# Shaping an antibody interface against sulfite reductase

The starting design is an antibody Fv that sits on a helix of sulfite reductase from Hyphomicrobiaceae. Every structure and binding outcome here is inferred by computation, and none is measured.

Target sequence: MPNIITANLLRTGDVVYFAGLNNWVREIGDATVAKDKDELSELEKTAQRDVESQRVISVYAMDVELVDGRPEPRSVRERIRAALGPSV

Starting Fv: VH: EVQLVESGGGLVQPGGSLRLSCAASGFTDKLLLMNWVRQAPGKGLEWVSYIIGNGKYTYYADSVKGRFTISRDNAKNSLYLQMNSLRAEDTAVYYCARINIFREQGDFVFLFDYWGQGTLVTVSS VL: DIVMTQSPLSLPVTPGEPASISCRSSQSVVDYGGLDYLDWYLQKPGQSPQLLIYLVSNRFSGVPDRFSGSGSGTDFTLKISRVEAEDVGVYYCMQHLKDFTFGQGTRLEIK

The two are predicted to dock like this:
């Protein structure tokens, strides 16, 4: 099951997606994808550093599907979050 | 007063096409998530499709993917369903329904709070 | 794909008596935040569906307090403490974690 990491920016509350240390993107399609548990564990470990530095809050992994190699949300809640994110 | 009014239903042969419309009026908040839900005669409710926001994000039930297209015209407060390659199993009353989205305790809550009265589509030889 | 299964499918009730409707999901309807994305709708004869209960147990505006919902995870229940004639119709549970899936419906009738 492919996964990505999402959070909210501490300063603004904007919905963001993890694409590397200090690199949170607003477009879900640009997020770094973990293809298995080991990759997800590494992404979570790296993203946690930005939680500790108070850049983001409410960090969690979410299920995605890959459409043309880009992640898309599967749940209604995450589809709403992704749609609102780009408009901020 | 809030209303959702569907139109465009009718009798069509298998393989044919039909376009449904839903006119929204009286809403004071944004119509962020709009749906088509259908009900075959004597049967239960089946979600068909929804569209979010500016029309950029659309989603479909597997049973209609590739055949139906949802769209909206926010200037007219209207929702559409283009139905192509119709089959007998598409026979149903088609409802337009709004999902209300609000925050409660820092999270999204969303629910179907308004439904139209439906428009009947009959697919028969 | 999440399948919603209701029981019973037909529920004759004497006015003034309680009624209970079960809904099971084939998988959890809980999101990251711990909310169970499960609603209940009523379709009265000749009418469009109307919302009764959202997020398991919250009564929608104007819904009498004789309606209550409970459950978590995959098992949910709608209860009517004292059935009235106006409660006749088909009751649907609906999950909205992954798209929208309705149960088959429970037809409540007065005996």
């Amino acid at each position: 099951m492919p996964n990505i990491i999402t959070a909210n920016l501490l300063r603004t509350g904007d919905v963001v997606y993890f694409a590397g240390l200090n690199n949170w993107v607003r477009e879900i399609g640009d997020a770094t994808v973990a293809k298995d548990k080991d990759e997800l564990s590494e992404l979570e470990k790296t993203a946690q550093r930005d939680v500790e530095s108070q850049r983001v809050i409410s960090v969690y992994a979410m299920d995605v599907e890959l459409v043309d190699g880009r992640p898309e949300p599967r749940s209604v809640r995450e589809r709403i979050r992704a749609a609102l994110g780009p408009s901020v | 007063e809030v209303q959702l009014v569907e139109s465009g239903g009718g009798l069509v042969q298998p393989g044919g096409s039909l376009r449904l419309s839903c006119a929204a009026s009286g809403f004071t908040d944004k119509l962020l998530l709009m749906n088509w839900v259908r009900q075959a005669p004597g049967k239960g409710l089946e979600w068909v499709s929804y569209i979010i926001g500016n029309g950029k994000y659309t989603y479909y039930a597997d049973s209609v993917k590739g055949r139906f297209t949802i769209s909206r015209d926010n200037a007219k407060n209207s929702l559409y369903l283009q139905m192509n390659s119709l089959r007998a199993e598409d026979t149903a009353v088609y409802y337009c329904a709004r999902i209300n989205i609000f925050r409660e305790q820092g999270d999204f809550v969303f629910l179907f709070d308004y439904w139209g009265q439906g428009t009947l589509v009959t697919v028969s030889s | 794909d999440i399948v919603m299964t209701q029981s019973p499918l037909s529920l004759p009730v004497t006015p003034g008596e309680p009624a209970s409707i079960s809904c099971r999901s084939s998988q959890s309807v809980v999101d990251y935040g711990g909310l169970d994305y499960l609603d209940w709708y009523l379709q009265k004869p000749g009418q469009s569906p109307q919302l009764l209960i959202y997020l398991v147990s919250n009564r929608f505006s104007g819904v009498p307090d004789r309606f209550s919902g409970s459950g978590s995870g995959t098992d949910f229940t709608l209860k009517i403490s004292r059935v009235e004639a106006e409660d006749v119709g088909v009751y649907y549970c609906m999950q909205h974690l992954k798209d929208f899936t309705f149960g088959q419906g429970t037809r409540l009738e007065i005996k």

Numbering is sequential along each chain. H: and L: mark the antibody's heavy and light chains, and residues without a prefix belong to the target.

H:Leu33, H:Ile101, H:Phe108 and H:Phe110 gather around Ile80 on the helix. Arg77 forms salt bridges with H:Asp107 and L:Asp31, while Arg79 pairs with L:Asp99 and hydrogen-bonds to H:Tyr50. Each step is compared with the template, meaning the best design so far.

## The helix arginines and nearby side chains

In step 1, L:D99L appears strongly detrimental to predicted binding. The aspartate in CDR-L3 forms a salt bridge with Arg79, and with leucine the complex cannot be modelled reliably. Leucine is similar in size but uncharged, so the arginine probably misses its counter-charge.

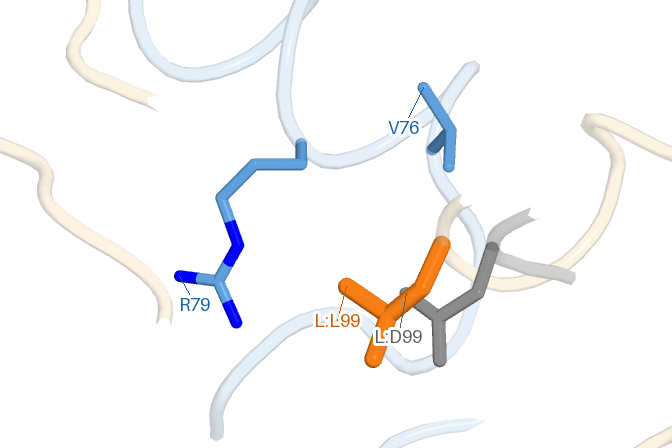
L:D99L beside Val76 and Arg79, with the old side chain gray, the new one orange and target residues blue. In every panel, a dashed line is a polar contact in that particular model; a bond that most other predictions lack is treated as absent in the text.

In step 2, H:L32F + H:G55R increases predicted affinity and becomes the template. In CDR-H1, H:Leu32 has no lasting contact, whereas phenylalanine reaches Ala83 and Leu84. Position H:55 in CDR-H2 stays clear of the target with either residue. Added hydrophobic packing is the likelier explanation, though neither mutation is tested alone.

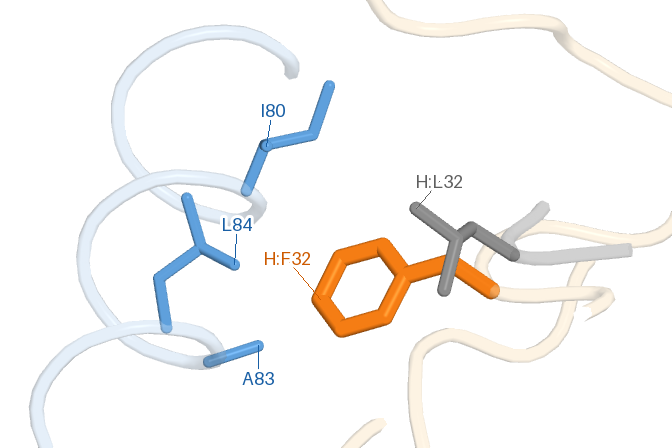
H:L32F with Ile80, Ala83 and Leu84.

In step 3, L:D31R in CDR-L1 strongly disfavors modelled binding. The aspartate only grazes Arg77 in this template, yet the arginine variant has no dependable binding geometry. Placing a positive charge near Arg77 plausibly causes repulsion.

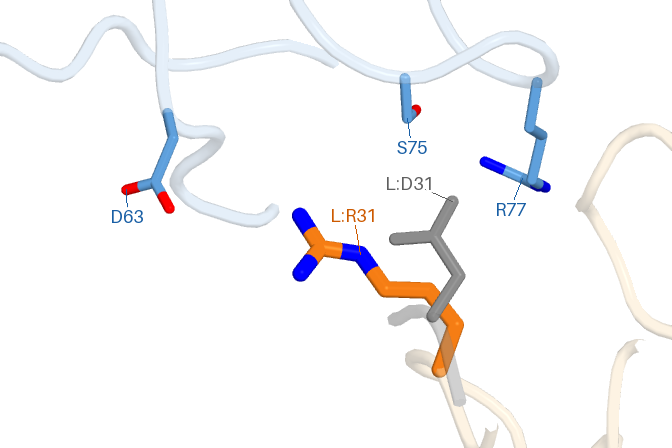
L:D31R, overlaid on the template's pose, near Asp63, Ser75 and Arg77.

If I had to sum up the prediction for step 4, H:D107I + L:L97Y, in a word, it'd be worse. Isoleucine gives up the CDR-H3 salt bridge to Arg77. The tyrosine adds packing on Ser75 and keeps the hydrogen bond from L:97 to Val76, which runs between backbones. I suspect the lost charge pair outweighs the new packing.

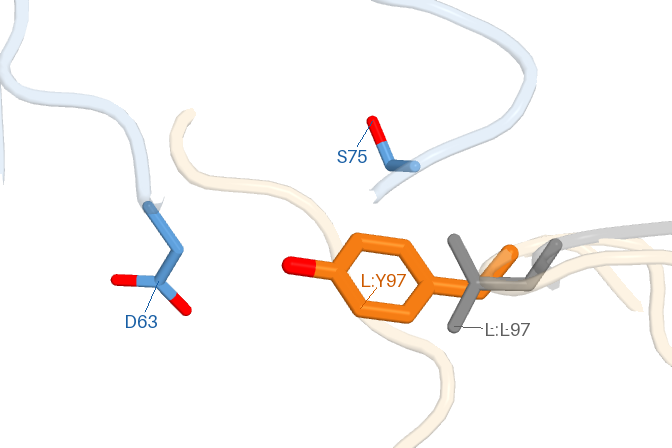
L:L97Y beside Asp63 and Ser75.

Step 5, variant H:F110D + L:Y37H, brings a large loss in predicted affinity. H:Phe110 covers Val76, Arg77 and Ile80, while aspartate retains only Ile80. The histidine also loses the tyrosine's packing on Arg77. An acid near an arginine sounds attractive, but burying it against hydrophobic residues is probably costly, and either mutation could contribute.

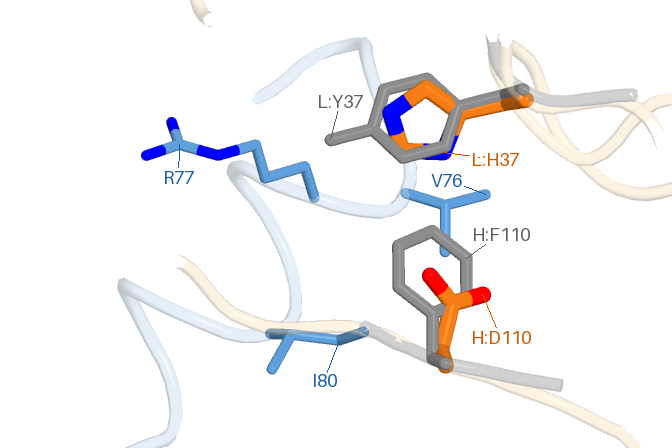
H:F110D + L:Y37H around Val76, Arg77 and Ile80.

## Aromatics along the strand and helix

In step 6, L:Y32M appears detrimental to computed binding. Both tyrosine and methionine rest against Tyr60 on a target strand, so the contacts leave the drop unexplained.

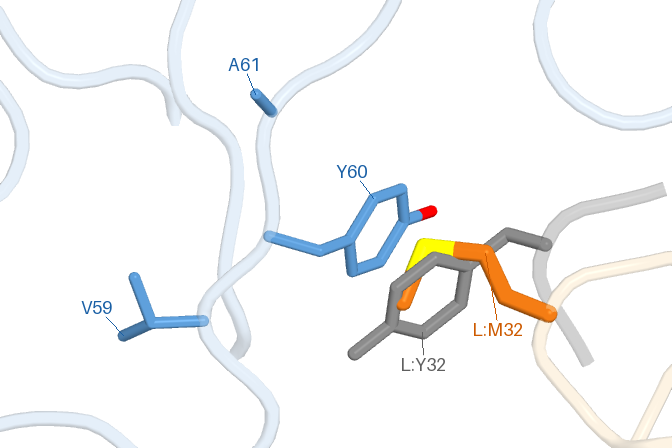
L:Y32M next to Val59, Tyr60 and Ala61.

In step 7, H:Y50F sharply decreases predicted affinity. Removing this CDR-H2 hydroxyl eliminates the hydrogen bond to Arg79 and leaves only a glancing contact. Other packing goes too: H:Phe32 on Leu84, H:Ile52 on Arg79 and H:Phe108 on Arg77. The bond seems to help seat the whole helix.

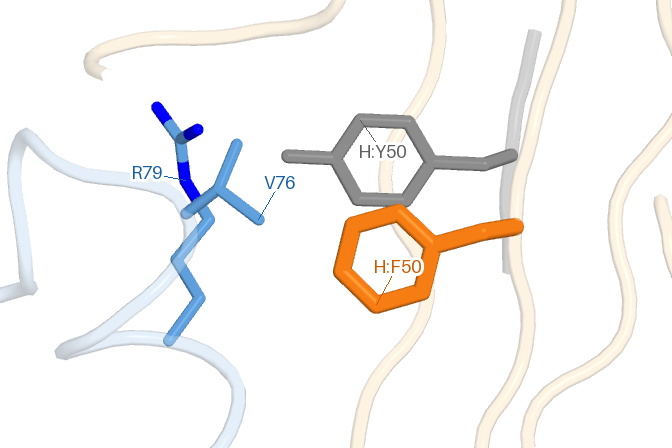
H:Y50F with Val76 and Arg79.

In step 8, H:F110Y in CDR-H3 favors modelled binding and is carried forward. Tyrosine covers Val76, Arg77 and Ile80 just as phenylalanine does, and nearby H:Phe108 gains contact with Leu84. No new hydrogen bond to the target shows up, so a subtle adjustment of loop packing may be responsible.

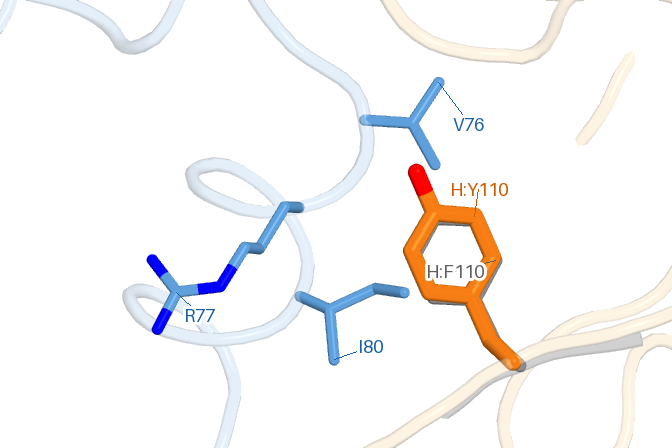
H:F110Y against Val76, Arg77 and Ile80.

## The heavy-chain loops

For step 9, H:K56E + H:Y59T + H:D107N + L:H96G, my one-word summary of the prediction is worse. The salt bridges from H:Lys56 to Glu27 and from H:Asp107 to Arg77 both vanish, and threonine hardly reaches Arg79, where H:Tyr59 packs. Position L:96 only brushes Val76 either way. H:Tyr50 picks up Val76 and H:Tyr57 picks up Pro73 and Arg79, apparently too little to compensate.

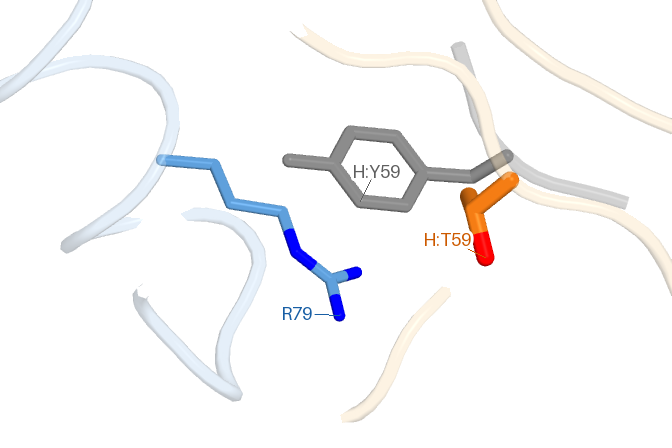
H:Y59T beside Arg79.

Step 10, variant H:F108N, shows a steep fall in predicted affinity. Phenylalanine spans Arg77, Ile80, Arg81 and Leu84, whereas asparagine holds on to none of them. Arginine stems offer nonpolar surface too, so this patch probably needs a hydrophobic partner.

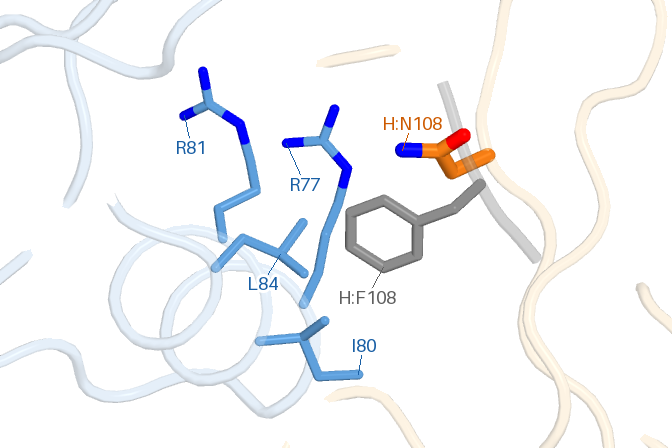
H:F108N with Arg77, Ile80, Arg81 and Leu84.

In step 11, H:F32I + H:Y50K + H:Y57T + H:R103I appears highly detrimental to predicted binding, and no trustworthy complex emerges. In the template, H:Phe32 covers Ala83 and Leu84, H:Tyr57 rests on Ala83, and H:Arg103 skims Leu84 and Ser87. Swapping the hydrogen-bonding H:Tyr50 for a positive charge beside Arg79 is my main suspect given step 7, but the effects cannot be separated.

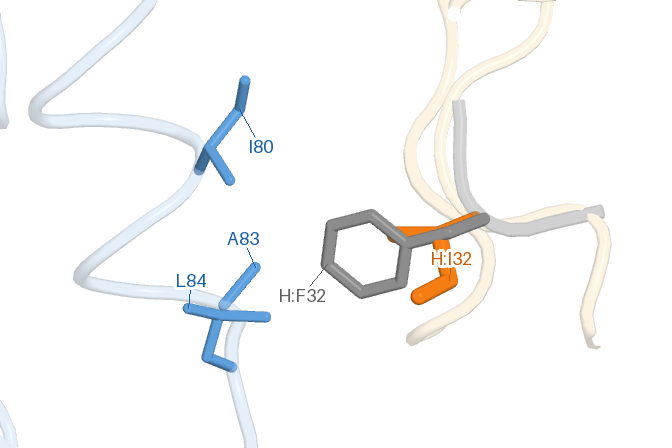
H:F32I, superimposed on the template's pose, near Ile80, Ala83 and Leu84.

In step 12, H:R103P + H:D107L + H:Y110F + L:F100Y greatly decreases predicted affinity, again leaving the placement uncertain. The mutations remove the acid paired with Arg77, undo step 8 and add a hydroxyl where L:Phe100 meets Val76. Proline at the lightly engaged H:103 could also distort CDR-H3. Earlier templates accommodate H:Phe110, so that reversion alone is an unlikely explanation.

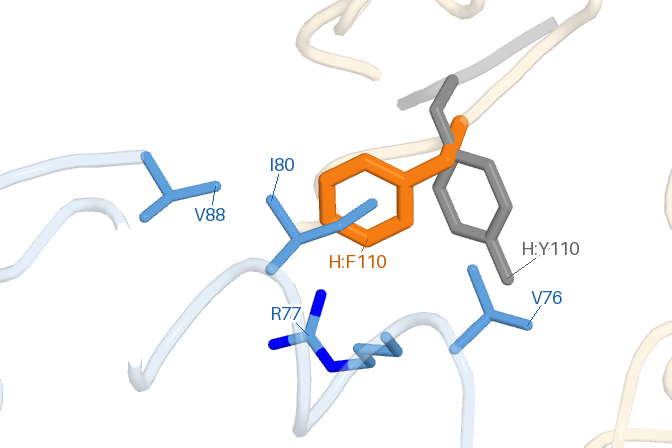
H:Y110F with Val76, Arg77, Ile80 and Val88.

## CDR-L1 and the rim of the site

In step 13, L:G33D has a roughly neutral influence on modelled binding and is not kept. Glycine makes no persistent contact, while aspartate forms a salt bridge with Arg77. However, L:Asp31 now lies close to Glu78, and that repulsion may cancel the benefit.

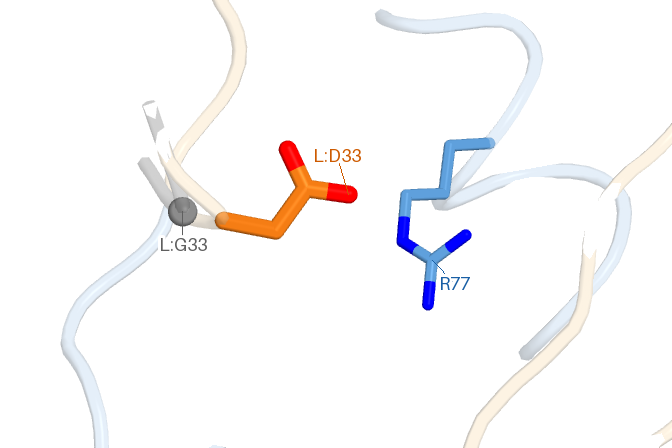
L:G33D beside Arg77.

Summed up in a word, the prediction for step 14, H:F32Y + H:R55D + H:R103Y + L:Y32S, is neutral, and the template stays. H:Tyr32 loses the phenylalanine's hold on Ala83 and Leu84, H:55 remains out of contact, and H:Tyr103 only grazes Leu84 and Pro86. L:Tyr32 by now packs against Tyr60 and Met62 and hydrogen-bonds to the Asp63 backbone, whereas serine just brushes Tyr60. H:Phe108 also leaves Leu84, but H:Ile52 gains Ile80, Ala83 and Leu84, perhaps offsetting the losses.

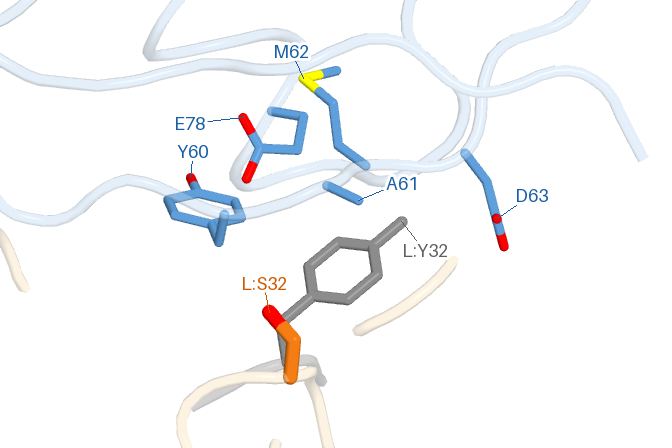
L:Y32S near Tyr60, Ala61, Met62, Asp63 and Glu78.

Step 15, variant H:Y57K + H:F108I + L:G33D + L:K98Y, yields a gain in predicted affinity and becomes the template. H:Lys57 trades packing on Ala83 for a salt bridge with Glu72, while H:Ile52 picks up Ile80 and Ala83. H:Ile108 covers less than phenylalanine but, unlike asparagine, keeps Ile80 and Arg81. L:Asp33 pairs with Arg77, and L:Tyr98 packs against Arg74 and Ser75, replacing a lysine that only skims Val76. L:G33D is neutral alone, so the gain presumably involves the other mutations or their combination.

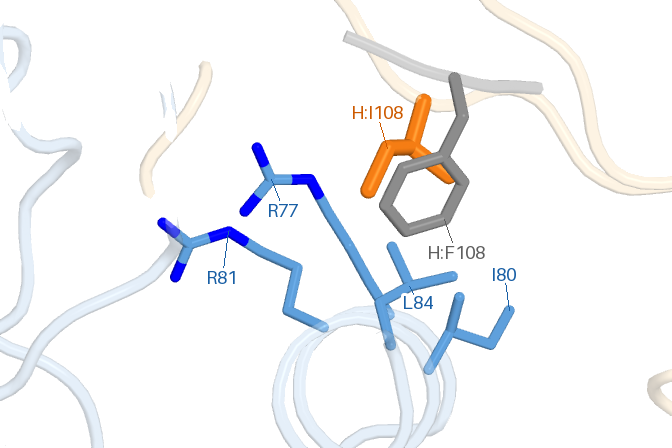
H:F108I with Arg77, Ile80, Arg81 and Leu84.

In step 16, H:F32W + H:Y59E + L:D33W + L:L97T appears detrimental to predicted binding, and the antibody shifts on the target. H:Trp32 leaves Ala83 and covers Leu84, Ser87 and Val88, while L:Trp33 exchanges a salt bridge for packing on Tyr60 and Arg77. H:Glu59 loses most of the tyrosine's contact with Arg79, though L:Thr97 keeps the backbone bond to Val76. H:Ile52 gains Leu84 and H:Ile101 gains Val88, but L:Asp99 parts from Arg79 and H:Arg103 approaches Arg77. The added packing seems a poor trade for the disrupted charge pairs.

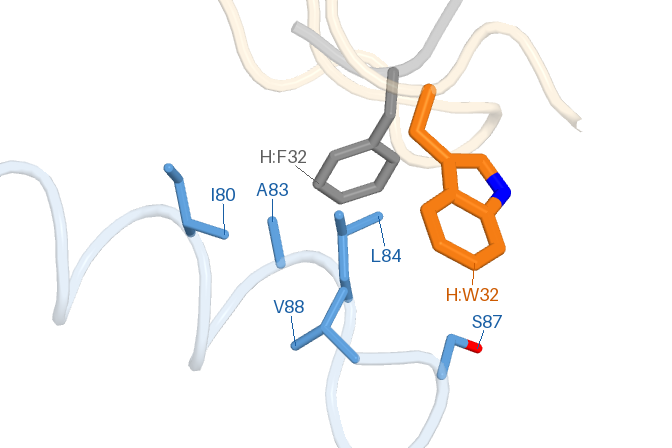
H:F32W with Ile80, Ala83, Leu84, Ser87 and Val88.

## What this target wants

The best design is the one from step 15, carrying H:L32F + H:G55R + H:Y57K + H:F108I + H:F110Y + L:G33D + L:K98Y. Its interface is modelled with confidence, and it is predicted to bind far better than the start.

Final Fv: VH: EVQLVESGGGLVQPGGSLRLSCAASGFTDKLFLMNWVRQAPGKGLEWVSYIIGNRKKTYYADSVKGRFTISRDNAKNSLYLQMNSLRAEDTAVYYCARINIFREQGDIVYLFDYWGQGTLVTVSS VL: DIVMTQSPLSLPVTPGEPASISCRSSQSVVDYDGLDYLDWYLQKPGQSPQLLIYLVSNRFSGVPDRFSGSGSGTDFTLKISRVEAEDVGVYYCMQHLYDFTFGQGTRLEIK

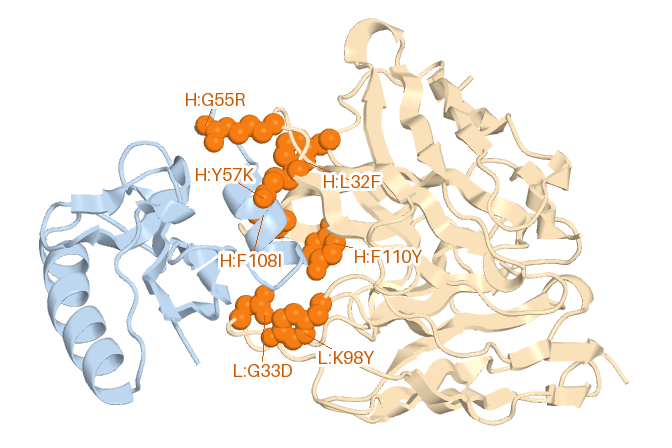
The final complex, with the target pale blue, the binder pale orange and side chains that differ from the start as orange spheres.

The predictions favor a hydrophobic cover over Val76, Ile80, Ala83 and Leu84. That means tyrosine at H:110 and a nonpolar side chain at H:108, supported by H:Phe32, H:Leu33, H:Ile52, H:Ile101 and L:Phe100.

They also favor polar partners for the helix arginines. Arg79 wants both the L:Asp99 carboxylate and the H:Tyr50 hydroxyl, with H:Tyr59 packed alongside. Arg77 suits acidic neighbors at L:31, L:33 and H:107, although adding another salt bridge does not guarantee a gain.

At the rim, the final model pairs H:Arg55 with Glu27 and H:Lys57 with Glu72, sets L:Tyr32 and L:Tyr98 against the strand and loop, and keeps the backbone bond from L:Leu97 to Val76. Most of these are never tested alone, so they are less certain.

The predictions argue against positive charges near Arg77 or Arg79, small polar residues in the hydrophobic core, and extra bulk that costs the arginines their partners.